Side-chain swaps in a minibinder against glycosyl transferase family 1

Target, glycosyl transferase family 1: MNPKLGGVCQVLRNLNPYLIEQGINVEIVSLDDEHDDFGIHDNFVTHKIGYGKTSYQYQPKLVQWLNDNVSNFDYVIIHGLWQYPNLASYQSIKALKKQNKKVPKVIIMPHGMLDPYFQKAPERRLKALRNEIVWALIEKKCINNADGIFFTCDEEMRLAATTFPGYKPAKTVNVGLGIQPPPDNNESFKEAFYDKCPQIKSKKYFLFLSRIDEKKGVNLLINAYNELSDKNSNLPDLVIAGPLDTEYAKEMMKLASHNQKIHFTGMLKDKAKWGAFYNCDAYLLPSHQENFGIAIVEAMACKKPVLITKNINIWSEIIEGGAGWIANLEEKESLKNVLSDLLNYTEEELKLKGVKAFETYQSKFKIETCANNFIKTLKSI

Starting minibinder: PKEGKINVLDIIFRFPMFKGPLTEPDIKGKFKLYKLYKRLLRNGLTNPEQAFTAFLEQVAKEEEAEE

The predicted pose of the binder on its target:
């Protein structure tokens, strides 16, 4: 599953049914084409305004629609930054206040877009400069004048305060991000996974499941695993699940080609994905940056311990819950050493960490828990 | 909006472009637009929101004409 293709939309599809159950009316405005069928099966009204122009998504019909309609709402939640909807909302509400009209409370959810990583990454220098200019002229005002800024985790909230000068929001809150419980395990999931990876049948394995790119640390994982596999023939196999059609994925297959314990499955979906999660010993994601990491929480919901990095914003929740291990990618050998430590766990010790991972999921990431907190927080604004 | 209920409006963006192969060439086509925007500000505009909105309108009109 590619969480970025469905990230914010999936968050709303997970959250909004619970809001509706509590008697809250939810409507969506998007910059989709009015003839698109996105949301046709959802239980909430969707207003499709039309595509925006440029990377900023300029769409003057949006501000017109808001001027005519936004007074009818109690809350407006803007999902994202660096695009016209923030400016349009700010302008519309400012204009309505000037006319002494009723206005909603304004909430912004950045979804990780205020992370300093995006300003510091060498490959993003021109985009970072663009964002400094847009911040100084526009986005700072939107953020500082919102009634609240809602974050998905504590680390996202902490990091957001460090990225730009003049960040002075009225209120910031960690509302969490809820994940649906996985379907109950059954034999057909394992069978679907074995169809995609027949070499793994009856073997213990660690699971990587994500896009295969440099940000996800796949090369570091393969290198660390190769070194340990040379020294330890009892090492569980390594399953790498993700799309294989990129040049980087082909480079990773070459890097792993001498190790018969490393298996590339391609993208896993539905039954095969759940089969891979339910039957692994641990989930591994040594990313250089993740805001939330939905697949990490999906593994935890399947009662699996996780190996992640300090650059994944939910790392503190995972450590507090005893749900896994943290590698520091800035320290030489850290990933190899943490992976080696994982090997010292017995099957029963791994199961215990898996139970703790599930308990952490239930307390912090289960959709019902997060939805209840979201509603309570929304009403407090 | 429904009478008697709390009414929430979610505003979402069309799929963000941050995860793709982001290279300096995909920014180059927009770089002269930042220079134009900077010139508008240097000419003494006192309302950067209006200046930025006018800039966005100009760019949108130019894209329509090129098509």
């Amino acid at each position: 599953m590619n969480p970025k293709l469905g990230g914010v939309c999936q968050v709303l599809r997970n959250l909004n049914p619970y809001l509706i159950e509590q008697g809250i009316n939810v409507e969506i405005v998007s910059l989709d084409d009015e003839h698109d069928d996105f949301g046709i099966h959802d239980n909430f009204v969707t207003h499709k305004i039309g595509y925006g122009k440029t990377s900023y998504q300029y769409q003057p019909k949006l501000v017109q629609w808001l001027n005519d309609n936004v007074s009818n709402f109690d809350y407006v939640i803007i999902h994202g930054l660096w695009q016209y909807p923030n400016l349009a909302s700010y302008q519309s509400i400012k204009a309505l206040k000037k006319q002494n009209k009723k206005v909603p409370k304004v909430i912004i959810m950045p979804h990780g877009m205020l992370d300093p990583y995006f300003q510091k990454a060498p490959e993003r220098r021109l985009k970072a400069l663009r964002n400094e200019i847009v911040w100084a002229l526009i986005e700072k005002k939107c953020i500082n004048n919102a009634d609240g800024i809602f974050f998905t985790c504590d680390e996202e909230m902490r990091l957001a305060a460090t990225t730009f000068p003049g960040y002075k929001p009225a209120k910031t809150v960690n509302v969490g991000l809820g994940i649906q419980p996985p379907p109950d395990n059954n034999e057909s999931f394992k069978e679907a996974f074995y169809d995609k990876c027949p070499q793994i049948k009856s073997k213990k394995y660690f699971l990587f499941l994500s896009r295969i790119d440099e940000k996800k640390g796949v090369n570091l994982l393969i290198n660390a695993y190769n070194e340990l596999s040379d020294k330890n023939s009892n090492l569980p196999d390594l399953v790498i699940a993700g799309p294989l059609d990129t040049e980087y994925a082909k480079e990773m297959m070459k890097l792993a080609s001498h190790n018969q314990k490393i298996h590339f499955t391609g993208m896993l979906k539905d039954k095969a994905k759940w089969g891979a999660f339910y039957n692994c010993d641990a989930y591994l994601l040594p990313s250089h940056q993740e805001n939330f990491g939905i697949a990490i929480v999906e593994a935890m919901a399947c009662k699996k311990p996780v190996l992640i990095t300090k650059n994944i914003n939910i790392w503190s929740e995972i450590i507090e819950g005893g749900a896994g291990w943290i590698a520091n990618l800035e320290e030489k050998e850290s990933l190899k050493n943490v992976l080696s430590d994982l090997l010292n766990y017995t099957e029963e010790e791994l199961k215990l960490k898996g139970v703790k991972a599930f308990e952490t999921y239930q307390s912090k990431f289960k959709i019902e828990t997060c939805a209840n907190n979201f509603i309570k927080t929304l009403k407090s604004i | 909006p429904k009478e008697g209920k709390i009414n929430v409006l979610d505003i979402i963006f069309r799929f963000p472009m941050f995860k793709g192969p982001l290279t300096e060439p995909d920014i180059k086509g927009k770089f002269k637009l930042y220079k134009l925007y900077k010139r508008l500000l240097r000419n003494g505009l006192t309302n950067p929101e209006q200046a930025f909105t006018a800039f966005l309108e100009q760019v949108a009109k130019e894209e329509e004409a090129e098509e």

All structures and changes in binding described here are computed predictions, with no measurement to confirm them.

1. The first swap, F18L, alters a binder loop residue that grazes target Arg124. Predicted binding is essentially unchanged, so the starting design remains the template. Leu18 only brushes target Met113, and probably neither side chain contributes much here.

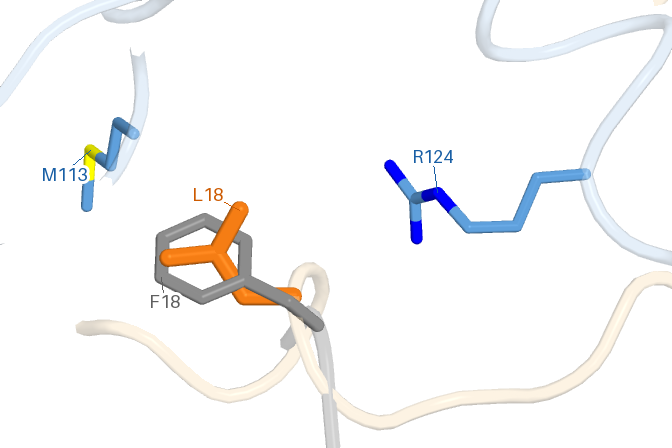
F18L near target Met113 and Arg124, with the old side chain gray, the new one orange and target residues blue. Here and below, any dashes link polar atoms that lie close in one sampled model; the discussion ignores those that don't recur across predictions.

2. V8F lies in the binder's strand, where valine rests against target Ile24, Tyr75 and Ile77 and shares backbone hydrogen bonds with Asn25 and Glu27. The variant ranks worse and is dropped. It cannot be placed reliably on the target, but a ring may be too bulky for this site.

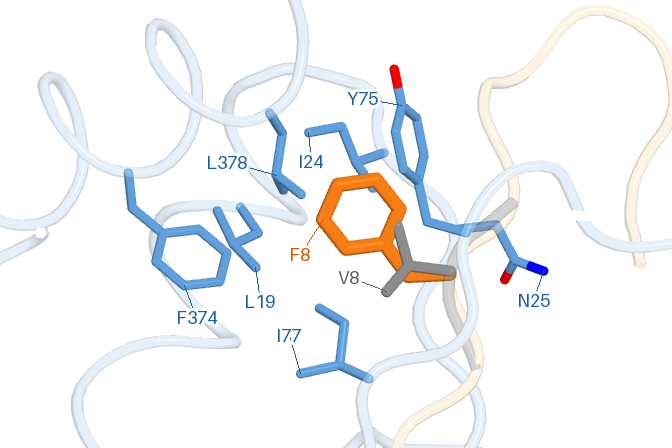
V8F among target Ile24, Tyr75, Ile77 and Phe374.

3. K5Y+L9I changes a loop lysine touching target Asn25 and a strand leucine touching target Glu27, Val29, Trp65, Phe73 and Val76. The pair ranks level with the template and is not kept. Tyr5 adds target Gly23 and Ile24, and Ile9 adds Ile28. Losses elsewhere may offset this, including binder Asp10's hydrogen bond to target Asn16.

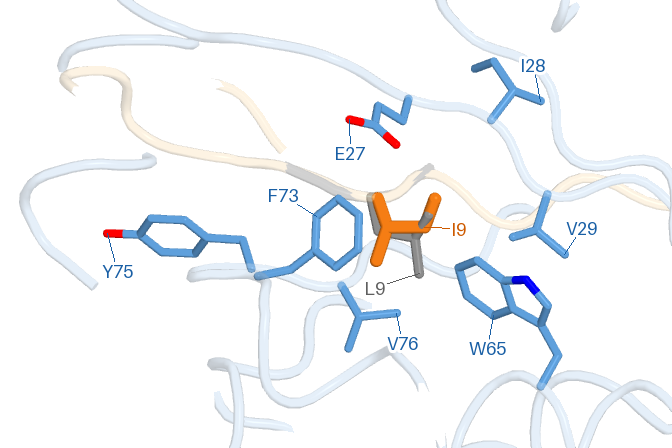
L9I among target Ile28, Val29, Trp65 and Phe73.

4. I6T replaces a loop isoleucine lying against target Ile24 and Tyr75. Predicted affinity is about the same, and Ile6 stays. Threonine loses Ile24 but retains Tyr75 and the backbone hydrogen bond to target Asn25, which may matter more.

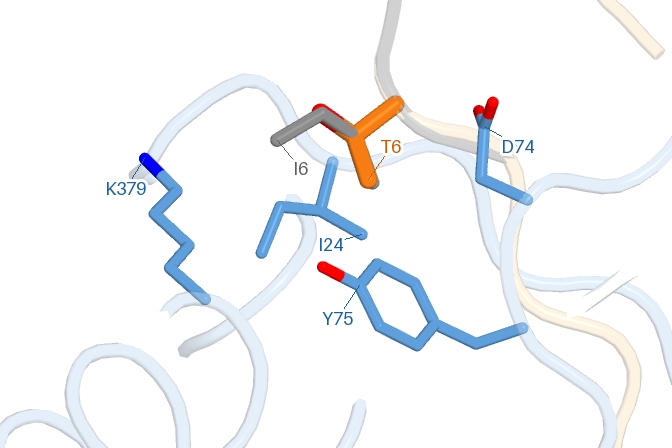
I6T beside target Ile24 and Tyr75.

5. L9I now comes alone, at the strand leucine that meets target Val29, Trp65, Phe73 and Val76. The calculation has no clear preference, so Leu9 remains. Isoleucine preserves the packing and backbone bonds and adds target Ile28, suggesting that this hydrophobic site accepts either isomer.

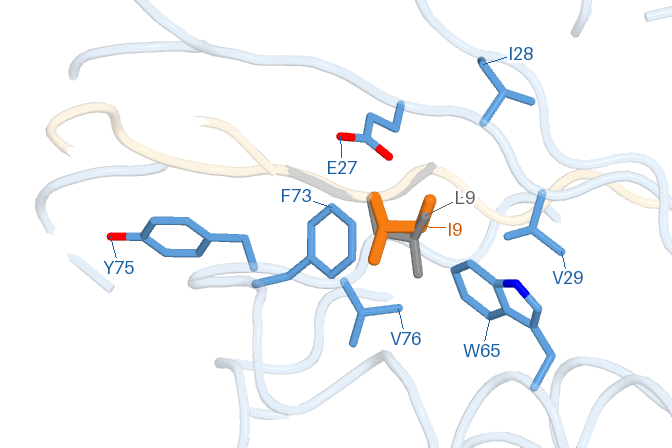
L9I with target Ile28, Trp65, Phe73 and Val76.

6. F15G+L56E removes a loop ring that skims target Leu5 and replaces a second-helix leucine lying on target Tyr56 and Tyr58. Predicted binding is about unchanged, and neither swap is kept. The binder shifts, and Glu56 hydrogen-bonds to target Ser55 and the Tyr56 backbone and forms a salt bridge with Arg130. These gains may balance the helix's lost contacts with target Lys53, Tyr58 and Gln91.

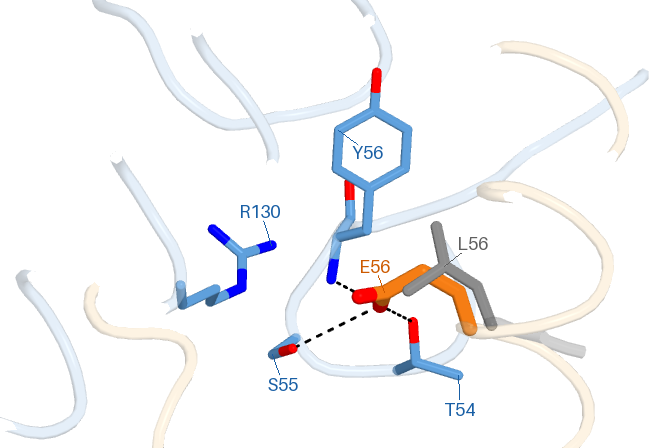
L56E near target Ser55, Tyr56 and Arg130, with the old binder laid onto the new pose.

7. E49M affects a second-helix glutamate that touches target Leu87, Tyr90 and Ile138 and forms a salt bridge with Lys141. It ranks about the same, leaving the template as it is. Methionine touches all four, so nonpolar packing perhaps compensates for the missing charge pair.

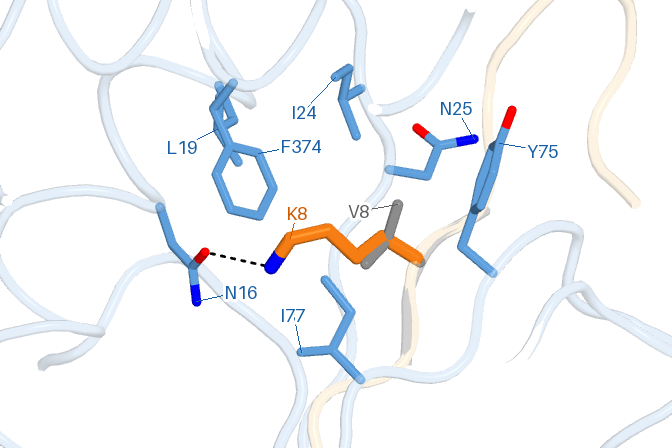
E49M among target Leu87, Tyr90, Ile138 and Lys141.

8. V8K returns to the strand valine beside target Ile24, Tyr75 and Ile77. The swap is computed to be unfavorable, and Val8 stays. No reliable structure emerges, but burying a charge is usually costly. Together with round 2, this suggests a site suited to a small nonpolar side chain.

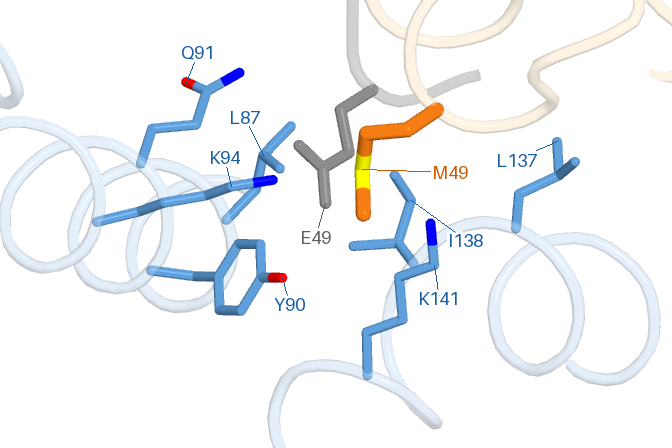
V8K among target Ile24, Tyr75 and Ile77.

9. I12T+G29F changes a strand isoleucine touching target Ile28, Ser30 and His79, and a first-helix glycine with no consistent target contact. Predicted affinity is far higher, and the pair enters the template. Thr12 keeps the backbone pairing with target Val29, adds a side-chain hydrogen bond to that backbone and touches Met1. Phe29 settles against target Thr54 and Tyr56. Replacing glycine could both add packing and steady the helix, but neither swap is tested alone.

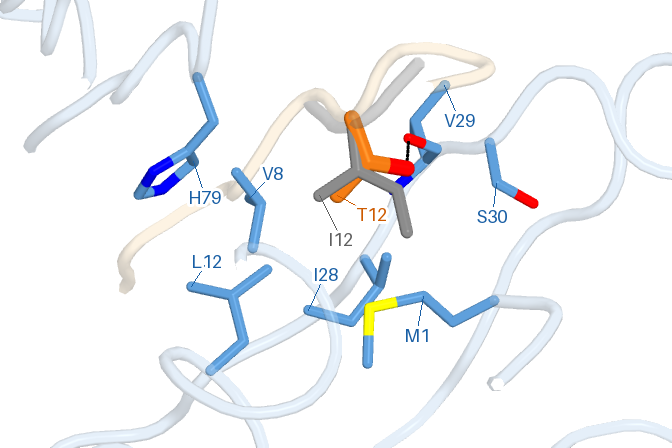
I12T near target Met1, Ile28, Val29 and His79.

10. R14E reverses the charge of a loop arginine that contacts target Leu5, Leu31 and Tyr51 and forms a salt bridge with Asp32. Predicted binding hardly moves, and the swap is set aside. Glu14 retains Leu5 and a backbone hydrogen bond to target Gln83 but sits near the like-charged Asp32, so the salt bridge seems to count for little.

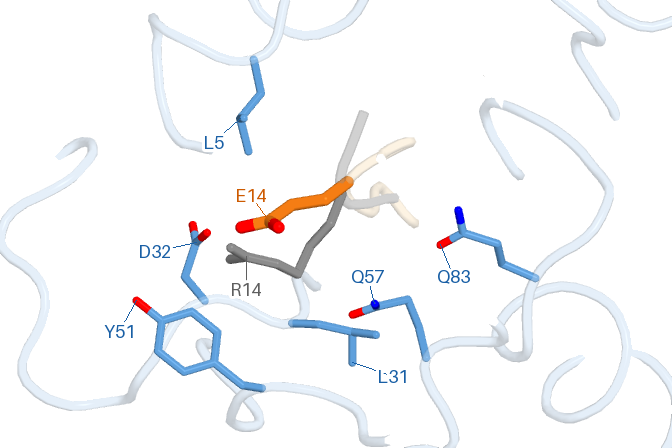
R14E near target Leu5, Asp32 and Gln83.

11. L40D replaces a first-helix leucine resting on target Leu137. It is strongly disfavored by the calculation and is discarded. Asp40 has no stable target partner, and binder Leu22 and Tyr37 lose target Lys127 and Ala136, respectively. Leu40's contact also vanishes in round 10 without penalty, so the likelier cause is that aspartate, charged and poor at forming helices, disturbs the binder's fold.

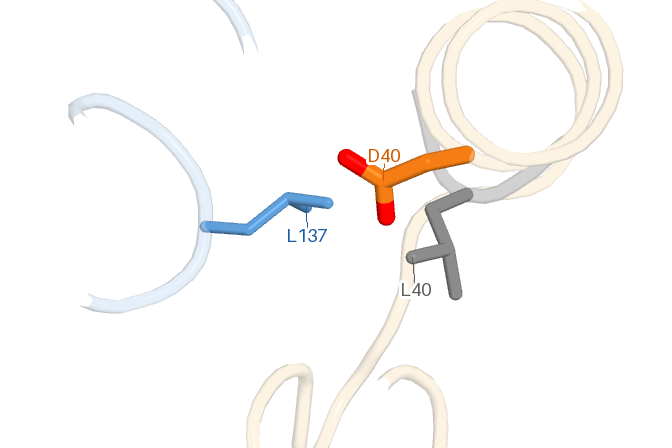
L40D beside target Leu137.

12. K30E acts on a first-helix lysine lying against target Leu126, Lys127 and Arg130. The variant ranks better and becomes the template. Glu30 touches Leu126 and Arg130 and hydrogen-bonds to the latter's backbone. Relief of charge repulsion at this basic patch is a plausible reason.

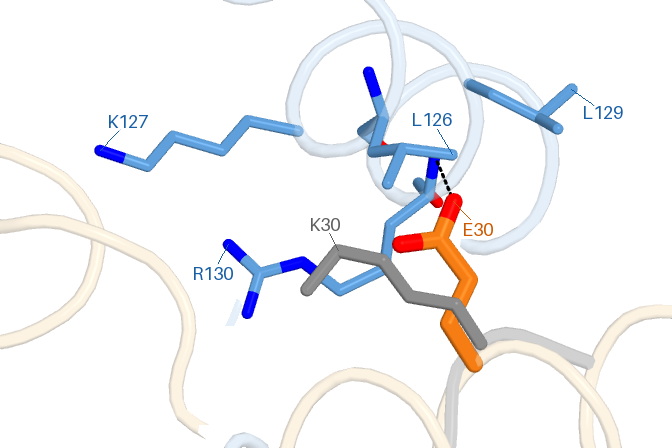
K30E beside target Leu126, Lys127 and Arg130.

13. T12V alters the strand threonine, which now touches target His79 and pairs with the Val29 backbone. Predicted affinity is similar, and Thr12 stays. Valine keeps the pairing and contacts target Met1 and Ile28. The hydroxyl thus appears dispensable, which points to Phe29 or a smaller residue 12 as the source of the gain in round 9.

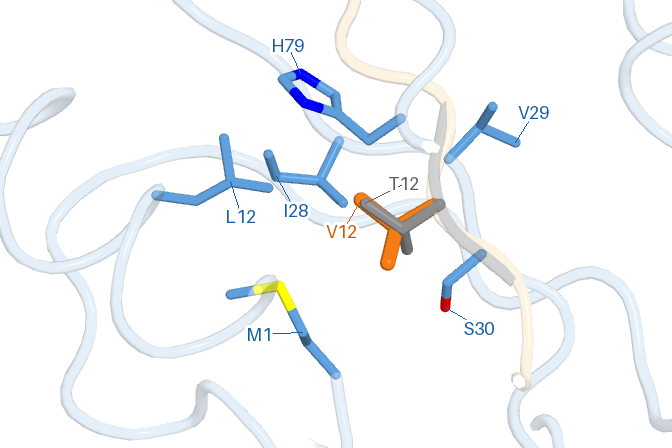
T12V near target Met1, Ile28, Val29 and His79.

14. R14Y replaces the loop arginine, now touching target Leu5 and Tyr51 with a backbone hydrogen bond to Gln83. Predicted binding is improved, and the swap is kept. Tyr14 lies against target Lys4 and Leu5, while binder Phe15 gains target Trp82 and binder Asp26 hydrogen-bonds to target Ser55. Since glutamate here is neutral in effect, ring packing is a likelier cause than removal of the positive charge.

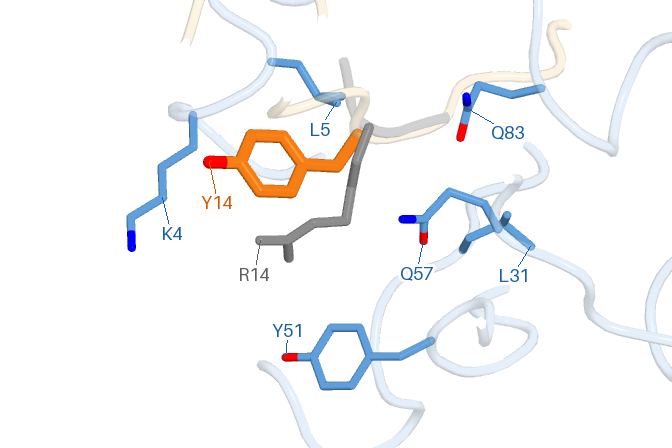
R14Y near target Lys4, Leu5, Tyr51 and Gln83.

The best design carries I12T+R14Y+G29F+K30E, ranks far better than the start and has a confidently predicted interface: PKEGKINVLDITFYFPMFKGPLTEPDIKFEFKLYKLYKRLLRNGLTNPEQAFTAFLEQVAKEEEAEE

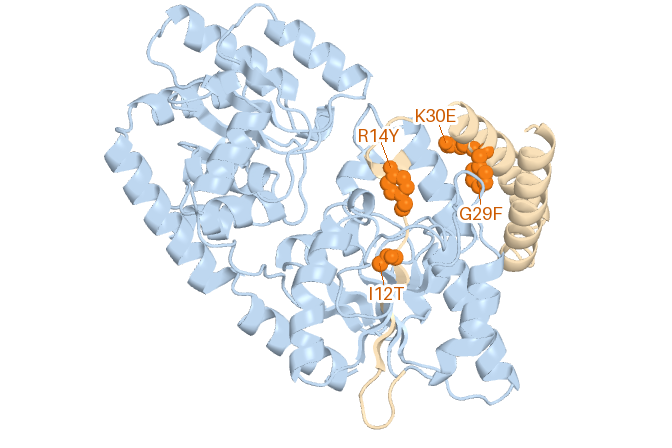
The final complex, with the target pale blue, the binder pale orange and side chains that differ from the start as orange spheres.

Against this target, the predictions favor a binder whose residues 6 to 12 pair through their backbone with two target segments, Asn25 to Val29 and Asp74 to His79. Position 8 does best with compact, nonpolar valine, position 9 takes leucine or isoleucine, and position 12 takes threonine or valine. In the following loop, tyrosine is preferred at 14, beside target Lys4 and Leu5.

On the binder's helices, the favored design has an aromatic ring at 29 against target Thr54 and Tyr56, an acid at 30 near target Arg130, and leucine at 40. Binder Phe52 and Leu56 also cover target Tyr56, while position 49 tolerates glutamate or methionine. The predictions argue against a bulky or charged residue at 8, a positive charge at 30 and aspartate at 40.